Q: What are the two sequences?

A: The target, ribose-binding protein RbsB of Klebsiella pneumoniae: MVFVGSDERESGTLQMEALAKLANYKGNVAIMIGNLTDAGALQRTKDVEQVVAKYPAMKVVQKQPANYSRSEGMDLMQNWTGNGEAIDIVAANNDEMAIGAAMALEKSQKKLLIGGSTPPRTG

The starting minibinder, 63 residues long: SPDEIVTIYNIRGRRVEVTKTKYPLPVAISLTDDGSLLIIALGYTVDEVLDIAEEAIKTVQAQ

A model of the two together, with the target as the first chain:
């Protein structure tokens, strides 16, 4: 057995398993990617997708970069809701994008579960 | 913010902060001692958030 590294497995896989359990293993998932050129962000995104694929009542409906940015996370979430996407869960690669998604819906009455992940940040 | 009410709960030994304002605001649940995993729950009632927090903490503690 090959240990990939606790922070990669713990951030992406643990995040999505916790979110899935909280959502009773159902619902639409949107992923906020930290950066498309960051191997760690791509691995965490793949980990999230692999967890979602285990559960037949869950699916990934959106997957877009927000570049580890709070403001871009907020803008992206606003775009998704403006397009009429039915999103129950946001899996963000870091806390800043998760906070941005929450800010976009702060005045909303809609339920949303948002996960942030705190792997080591690349400077 | 003066419009925010923060209530602190201890659930299974973890600190859970529930923030309530005139709008449904995120509830931040730290699932590890070092705060490496964050869950934000928007639009949930206090009772629902506490149930969510307990289940999330149990999931992490079972690992």
């Amino acid at each position: 057995m090959v240990f990939v590294g606790s922070d990669e497995r713990e951030s992406g896989t643990l995040q999505m398993e916790a979110l899935a359990k909280l959502a009773n293993y159902k619902g639409n998932v949107a992923i906020m990617i930290g950066n498309l050129t960051d191997a760690g962000a791509l691995q965490r995104t793949k980990d999230v997708e692999q967890v979602v694929a285990k559960y037949p009542a869950m699916k990934v409906v959106q997957k877009q970069p927000a570049n580890y940015s709070r403001s871009e996370g907020m803008d992206l979430m606003q775009n998704w809701t403006g397009n009429g996407e039915a999103i129950d869960i946001v899996a963000a690669n870091n806390d800043e994008m998760a906070i941005g998604a929450a800010m976009a819906l702060e005045k909303s009455q809609k339920k949303l579960l948002i996960g942030g992940s705190t792997p080591p940040r690349t400077g | 913010s003066p419009d925010e009410i923060v209530t602190i709960y201890n659930i299974r030994g973890r600190r859970v902060e529930v923030t309530k304002t005139k709008y449904p605001l995120p509830v931040a649940i730290s699932l590890t001692d070092d705060g490496s995993l964050l869950i934000i729950a928007l639009g949930y009632t206090v009772d629902e958030v506490l149930d969510i927090a307990e289940e999330a903490i149990k999931t992490v503690q079972a690992q």

Q: Where do they meet?

A: The binder's fourth strand pairs with the target strand running from L112 to T118, between target helices bearing Q15 and L22 on one side and D95 and A102 on the other. All structures and shifts in binding here are computed, not measured.

Q: The first candidate changes the binder with G43D and Y44K. What happens?

A: Both are loop positions: G43 grazes target K110 and K111, and Y44 rests against target K111 and L113. Predicted affinity falls, with no reliable pose. Losing the ring and putting lysine near lysines may both hurt.

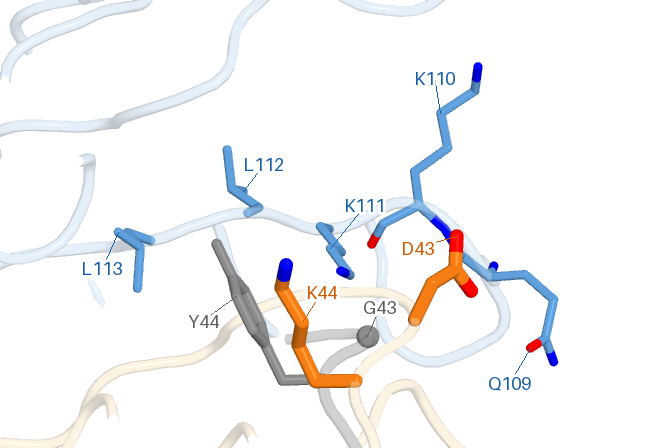
G43D and Y44K overlaid on the parent's pose near target K110, K111 and L113, with old side chains gray, new ones orange and target residues blue. These views use one predicted model apiece and draw its polar contacts as dashes; some don't hold up in repeat predictions, and the text doesn't count them.

Q: What about S36H with Y44Q?

A: Strand residue S36 makes a backbone hydrogen bond to target T118, and Y44 again gives up its ring. The predicted loss is large and the placement uncertain. Y44 is the common thread, though neither change is isolated.

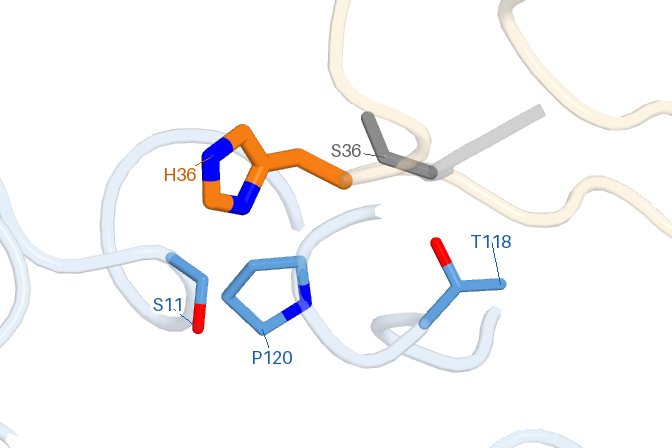
S36H near target S11, T118 and P120.

Q: And P24R with L37S?

A: P24, in a loop, touches target Q109; L37, on the strand, meets target Q15. Predicted affinity falls sharply, and no dependable complex emerges. Serine may be too small to replace leucine's packing.

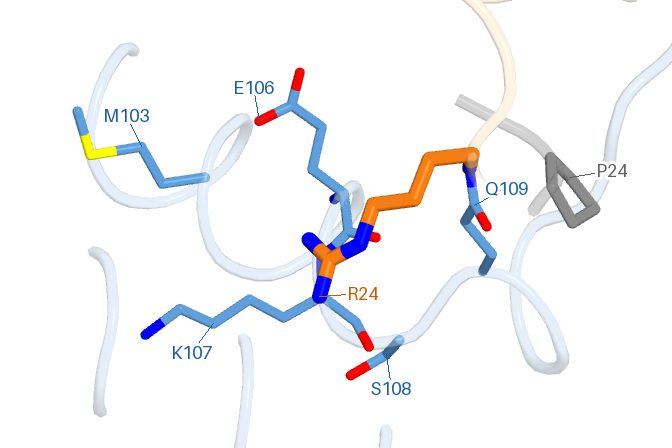
P24R near target E106, K107 and Q109.

Q: Y23F with L38V?

A: Loop residue Y23 leans on target K107. L38 contacts target D95 and G116, bonding to the latter's backbone. Predicted affinity holds about level. F23 has no lasting contact and V38 keeps only the backbone bond, while binder G35 bonds to target T118 and binder L42 reaches target L105, perhaps compensating. The parent sequence stays.

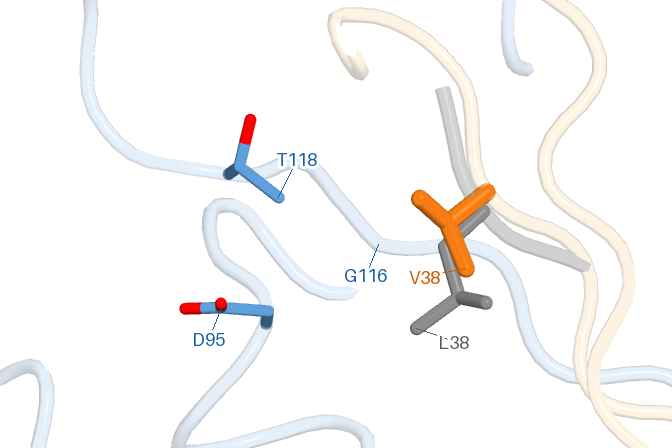
L38V beside target D95, G116 and T118.

Q: How do I39E and Y44W fare?

A: I39 extends from the strand to target L22, and Y44 covers target K111 and L113. There is a large predicted loss, without a trustworthy pose. Burying a charge against leucine is probably costly, and tryptophan may fit poorly too.

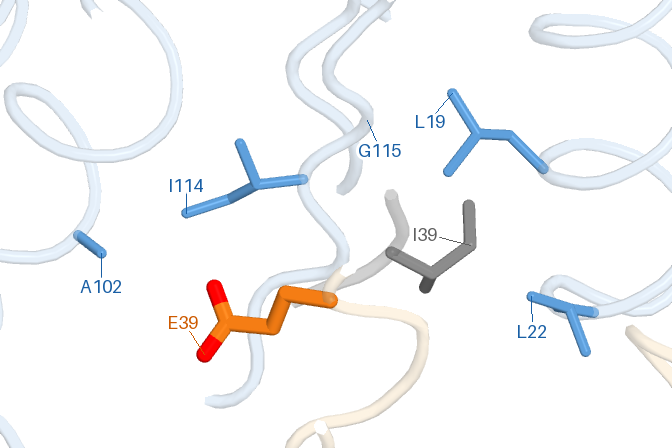
I39E overlaid on the parent's pose near target L19 and L22.

Q: P24H with Q63W?

A: P24 contacts target Q109, while the terminal Q63 only brushes target L14. Predicted affinity drops steeply and the binding mode is unresolved. These sparse contacts do not explain why.

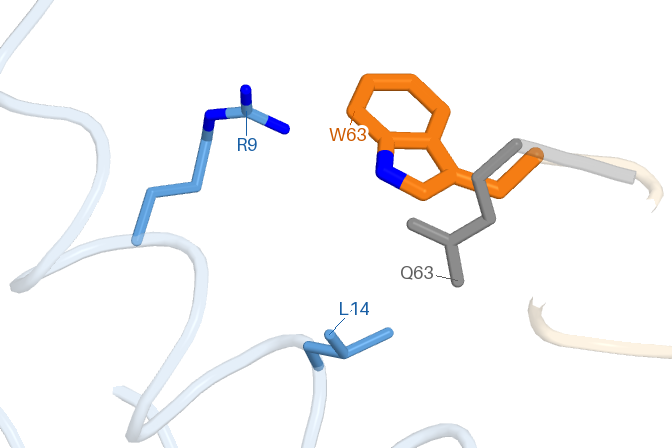
Q63W overlaid on the parent's pose near target R9 and L14.

Q: L42V with I52K?

A: L42 sits against target A102, L112 and I114, with a backbone bond to L112. I52, on the binder's helix, touches target L22. The predicted loss is large, and no pose is convincing. Shortening one hydrophobic side chain and charging another plausibly weakens both sides of the interface.

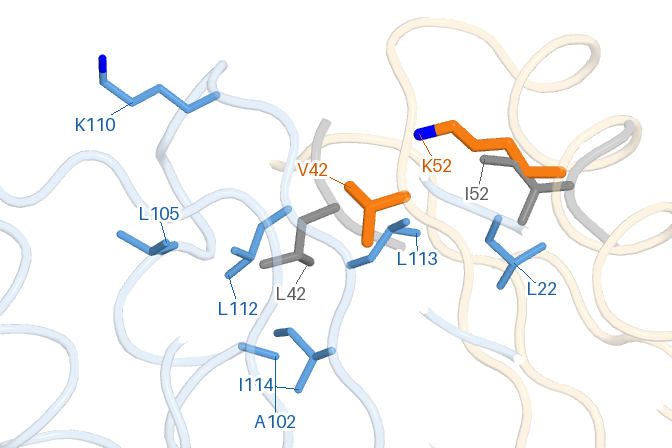
L42V and I52K overlaid on the parent's pose near target L22, A102, L112 and I114.

Q: What if L38V accompanies L42R?

A: L38 lies on target D95 and G116, and L42 on target A102, L112 and I114. Predicted affinity is essentially unchanged. V38 still holds target G116. R42 keeps the backbone bond, packs against target L105, E106 and L112, and hydrogen-bonds to the backbone of target L105, E106 and S108. Binder I40 loses target A102, so gains and losses may cancel. Neither change is kept.

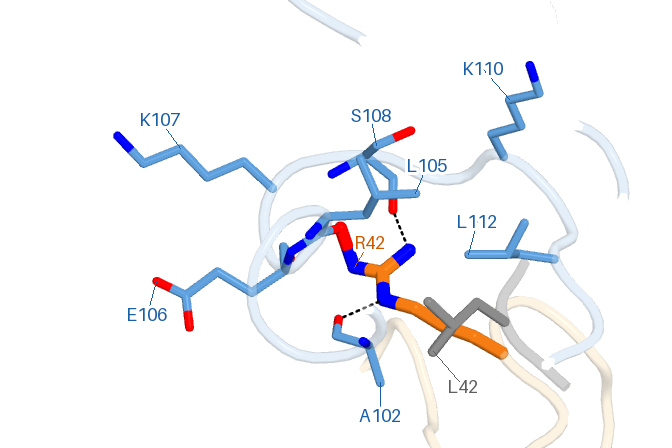
L42R among target L105, E106, S108 and L112.

Q: L42F with E48P?

A: L42 occupies that same hydrophobic patch, and helix residue E48 forms a salt bridge with target K111. Predicted affinity falls heavily, leaving the pose in doubt. Proline removes the charge and may distort the helix, so phenylalanine need not be responsible.

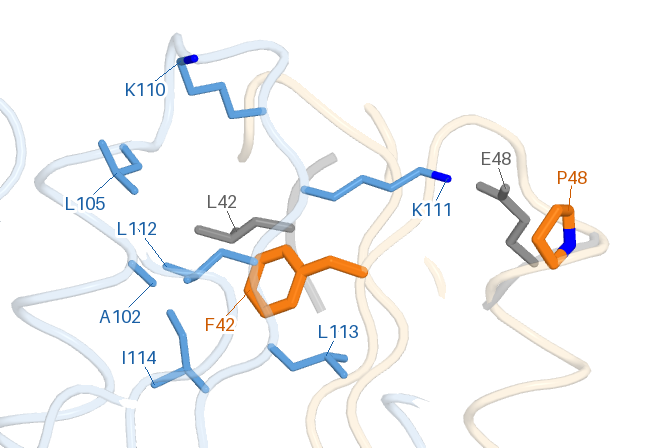
L42F and E48P overlaid on the parent's pose near target A102, K111 and L112.

Q: I39K with E48L?

A: These replace the contact with target L22 and the bridge to target K111. A large predicted loss follows, with no settled arrangement. Either charge at binder position 39 seems unwelcome, although each comes with a second change.

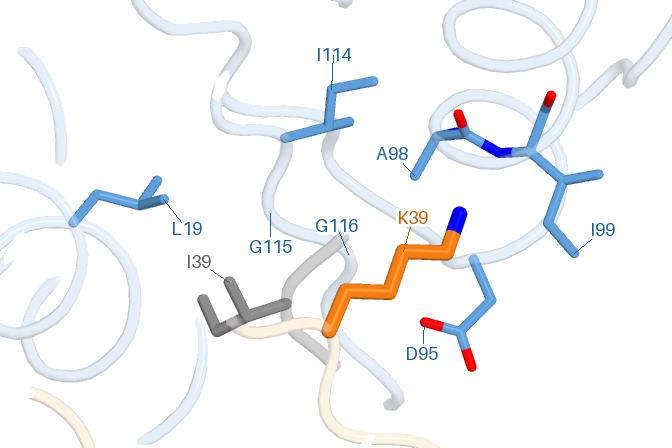
I39K overlaid on the parent's pose, with target L19, I114 and G115.

Q: Y23F with I52L?

A: Y23 touches target K107, and I52 target L22. Predicted affinity falls a long way, and the complex cannot be placed reliably. Since Y23F is tolerated alongside L38V, suspicion rests on I52L: side-chain shape may matter as well as hydrophobicity.

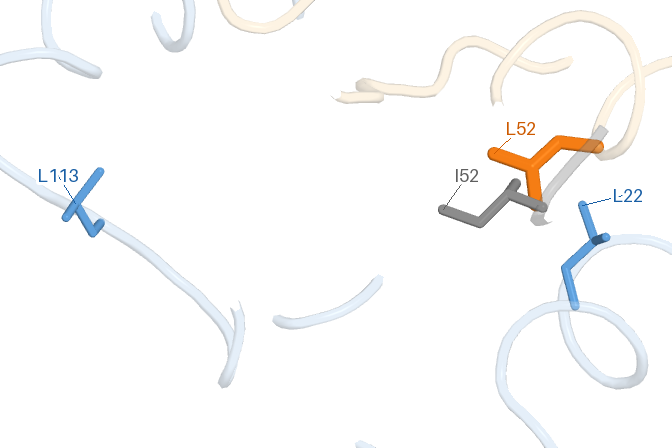
I52L near target L22 and L113.

Q: I40T with G43A?

A: Strand residue I40 nestles among target A98, I99, A102 and I114, bonding to the backbone of I114; G43 skims target K110 and K111. The result is a large predicted loss and an uncertain pose. Threonine is probably too small and polar here, and the loop may need glycine's flexibility.

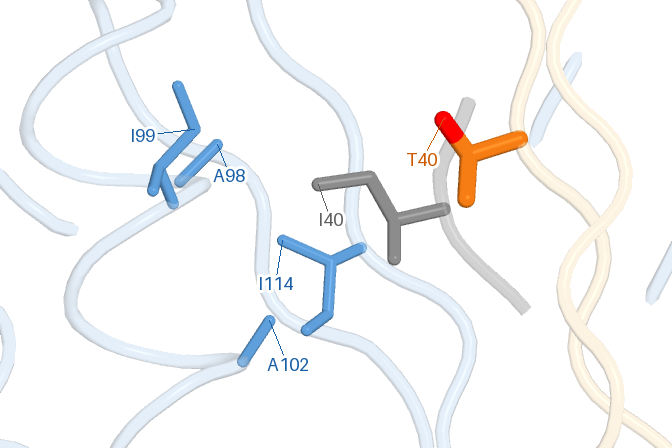
I40T overlaid on the parent's pose among target A98, I99, A102 and I114.

Q: P24Y with L37S?

A: The original residues meet target Q109 and Q15, respectively. Predicted affinity falls steeply, with no credible docking. L37S now features in two such losses, suggesting that leucine matters, though both candidates also replace P24.

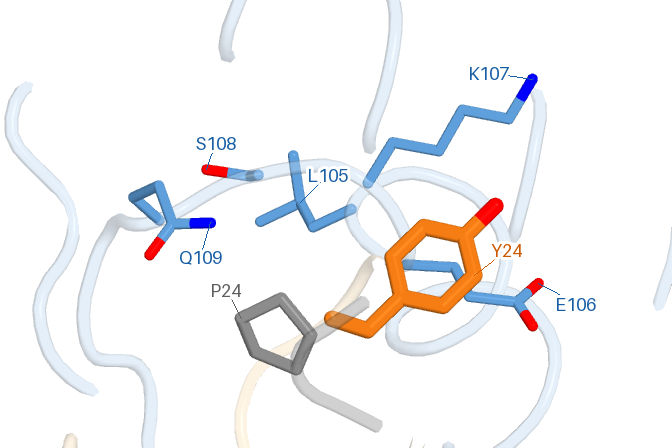
P24Y overlaid on the parent's pose near target K107, S108 and Q109.

Q: L42I with E55D?

A: L42 contacts target A102, L112 and I114, while helix residue E55 lightly touches target K21 and L22. Predicted affinity scarcely moves. I42 retains the backbone bond and the packing on target L112 and I114, and D55 just reaches target K21. Similar chemistry apparently does a similar job, and the parent sequence stands.

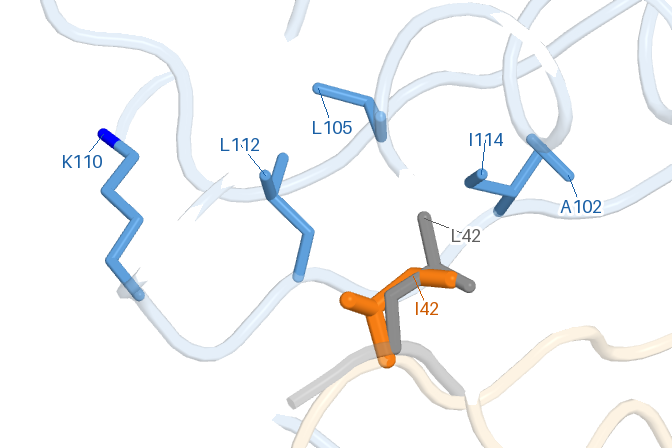
L42I beside target A102, L112 and I114.

Q: G35M with L42Y?

A: G35, early in the strand, hardly reaches target T118; L42 fills the patch at the other end. The predicted gain is large, and this becomes the parent sequence. M35 packs against target S11 and L14. Y42 keeps the backbone bond, contacts target L105, Q109 and L112, and hydrogen-bonds to the backbone of target A102.

The pose shifts: binder V60 gains target L14, while binder P24 loses target Q109 and binder I40 loses target A98 and I99. Anchoring both ends of the strand may explain the gain, but the credit cannot be divided.

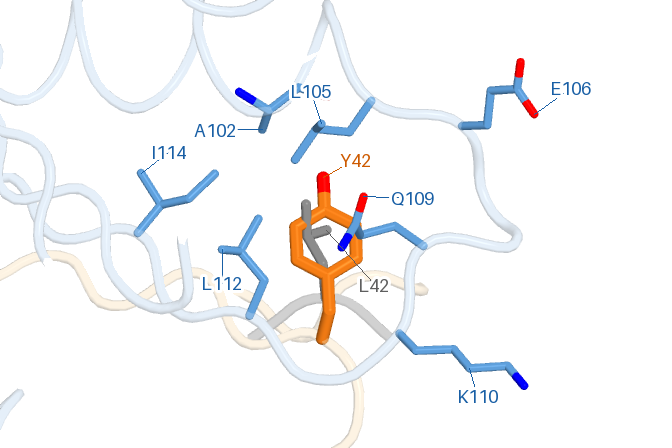
L42Y among target A102, L105, Q109 and L112.

Q: On that parent sequence, what do Y23E and L37P do?

A: Y23 lies against target K107, and L37 against target Q15. Predicted affinity falls sharply, without a dependable pose. Proline lacks a backbone NH and probably disrupts the strand, though glutamate may contribute.

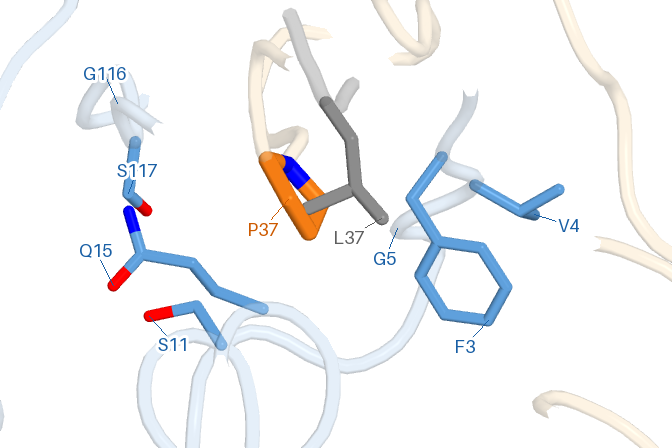
L37P near target S11, Q15 and S117.

Q: E17T with L38P?

A: E17, on the second strand, has no persistent target contact; L38 touches target D95 and bonds to the backbone of target G116. The predicted loss is large, and the placement unclear. Proline likely breaks the strand pairing, which valine preserves.

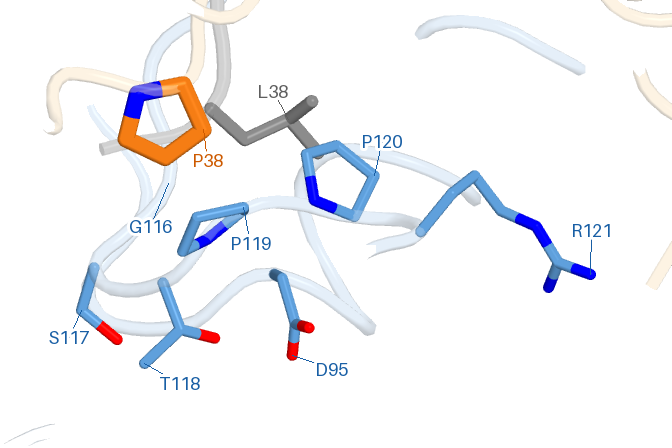
L38P near target D95, G116 and T118.

Q: Y23Q with S36W?

A: Y23 packs against target K107, and S36 bonds to the backbone of target T118. Predicted affinity stays about the same. Q23 hydrogen-bonds to the backbone of target K107 and Q109. W36 keeps its backbone bond and contacts target T118, P120 and R121, while binder E17 forms a salt bridge with target R121. These exposed contacts may barely repay the water they displace. Neither change carries forward.

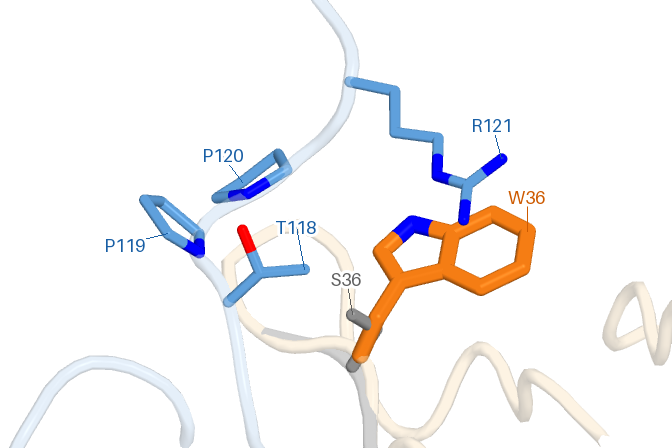
S36W beside target T118, P120 and R121.

Q: P24K with A28R?

A: In the parent sequence, neither loop residue P24 nor A28, on the third strand, keeps a regular target contact. Predicted affinity rises, and both changes are kept. K24 packs against target A102, and R28 forms a salt bridge with target D95. Both plausibly help by putting idle positions to use, but neither is tested alone.

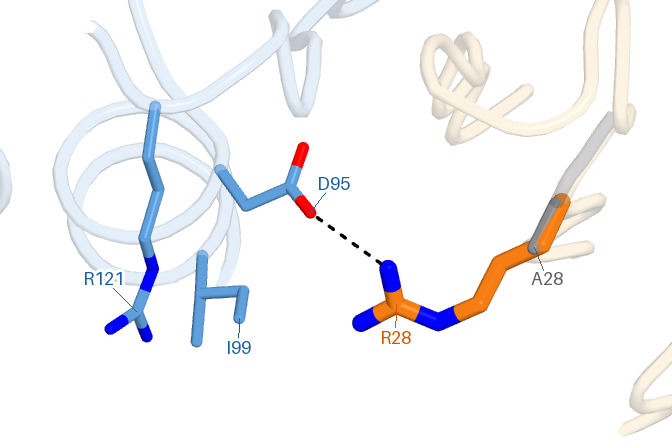
A28R near target D95, I99 and R121.

Q: Which design comes out best overall?

A: The one carrying P24K, A28R, G35M and L42Y, with a confidently modelled interface and a large predicted gain over the start: SPDEIVTIYNIRGRRVEVTKTKYKLPVRISLTDDMSLLIIAYGYTVDEVLDIAEEAIKTVQAQ

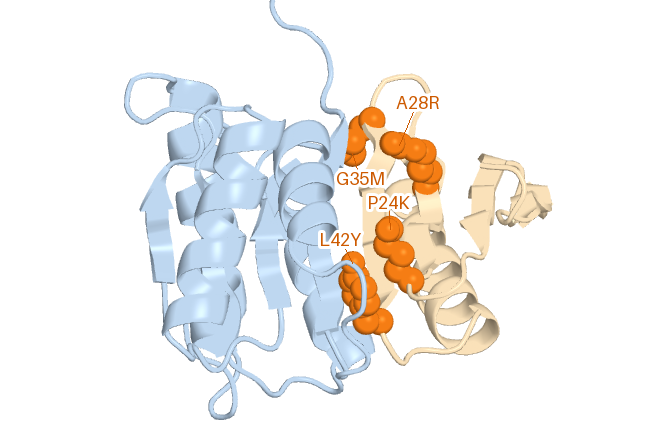
The whole final complex, with the target pale blue, the binder pale orange and side chains that differ from the start as orange spheres.

Q: What does this target want from a binder?

A: The predictions favor an unbroken strand, with binder positions 36, 38, 40 and 42 bonding to the backbone of target T118, G116, I114 and L112. Side chains can vary at 36, 38 and 42, but the best design anchors the strand's ends with M35 against target S11 and L14, and Y42, whose ring packs on target L105 and L112 while it hydrogen-bonds to target A102.

They also favor keeping the binder's hydrophobic L37, I39 and I40 against target Q15, L19 and A102, with binder Y44 and I52 covering target L22. At the rim, long charged side chains suit the site: binder R28 pairs with target D95, binder E55 with target K21, and binder K24 reaches target A102.

Predicted losses argue against proline in the strand or at 48, charge at 39 or 52, small polar residues at 37 or 40, and replacing G43 or Y44. Even leucine at 52 is suspect. Because every candidate combines two changes, each of these preferences remains an inference.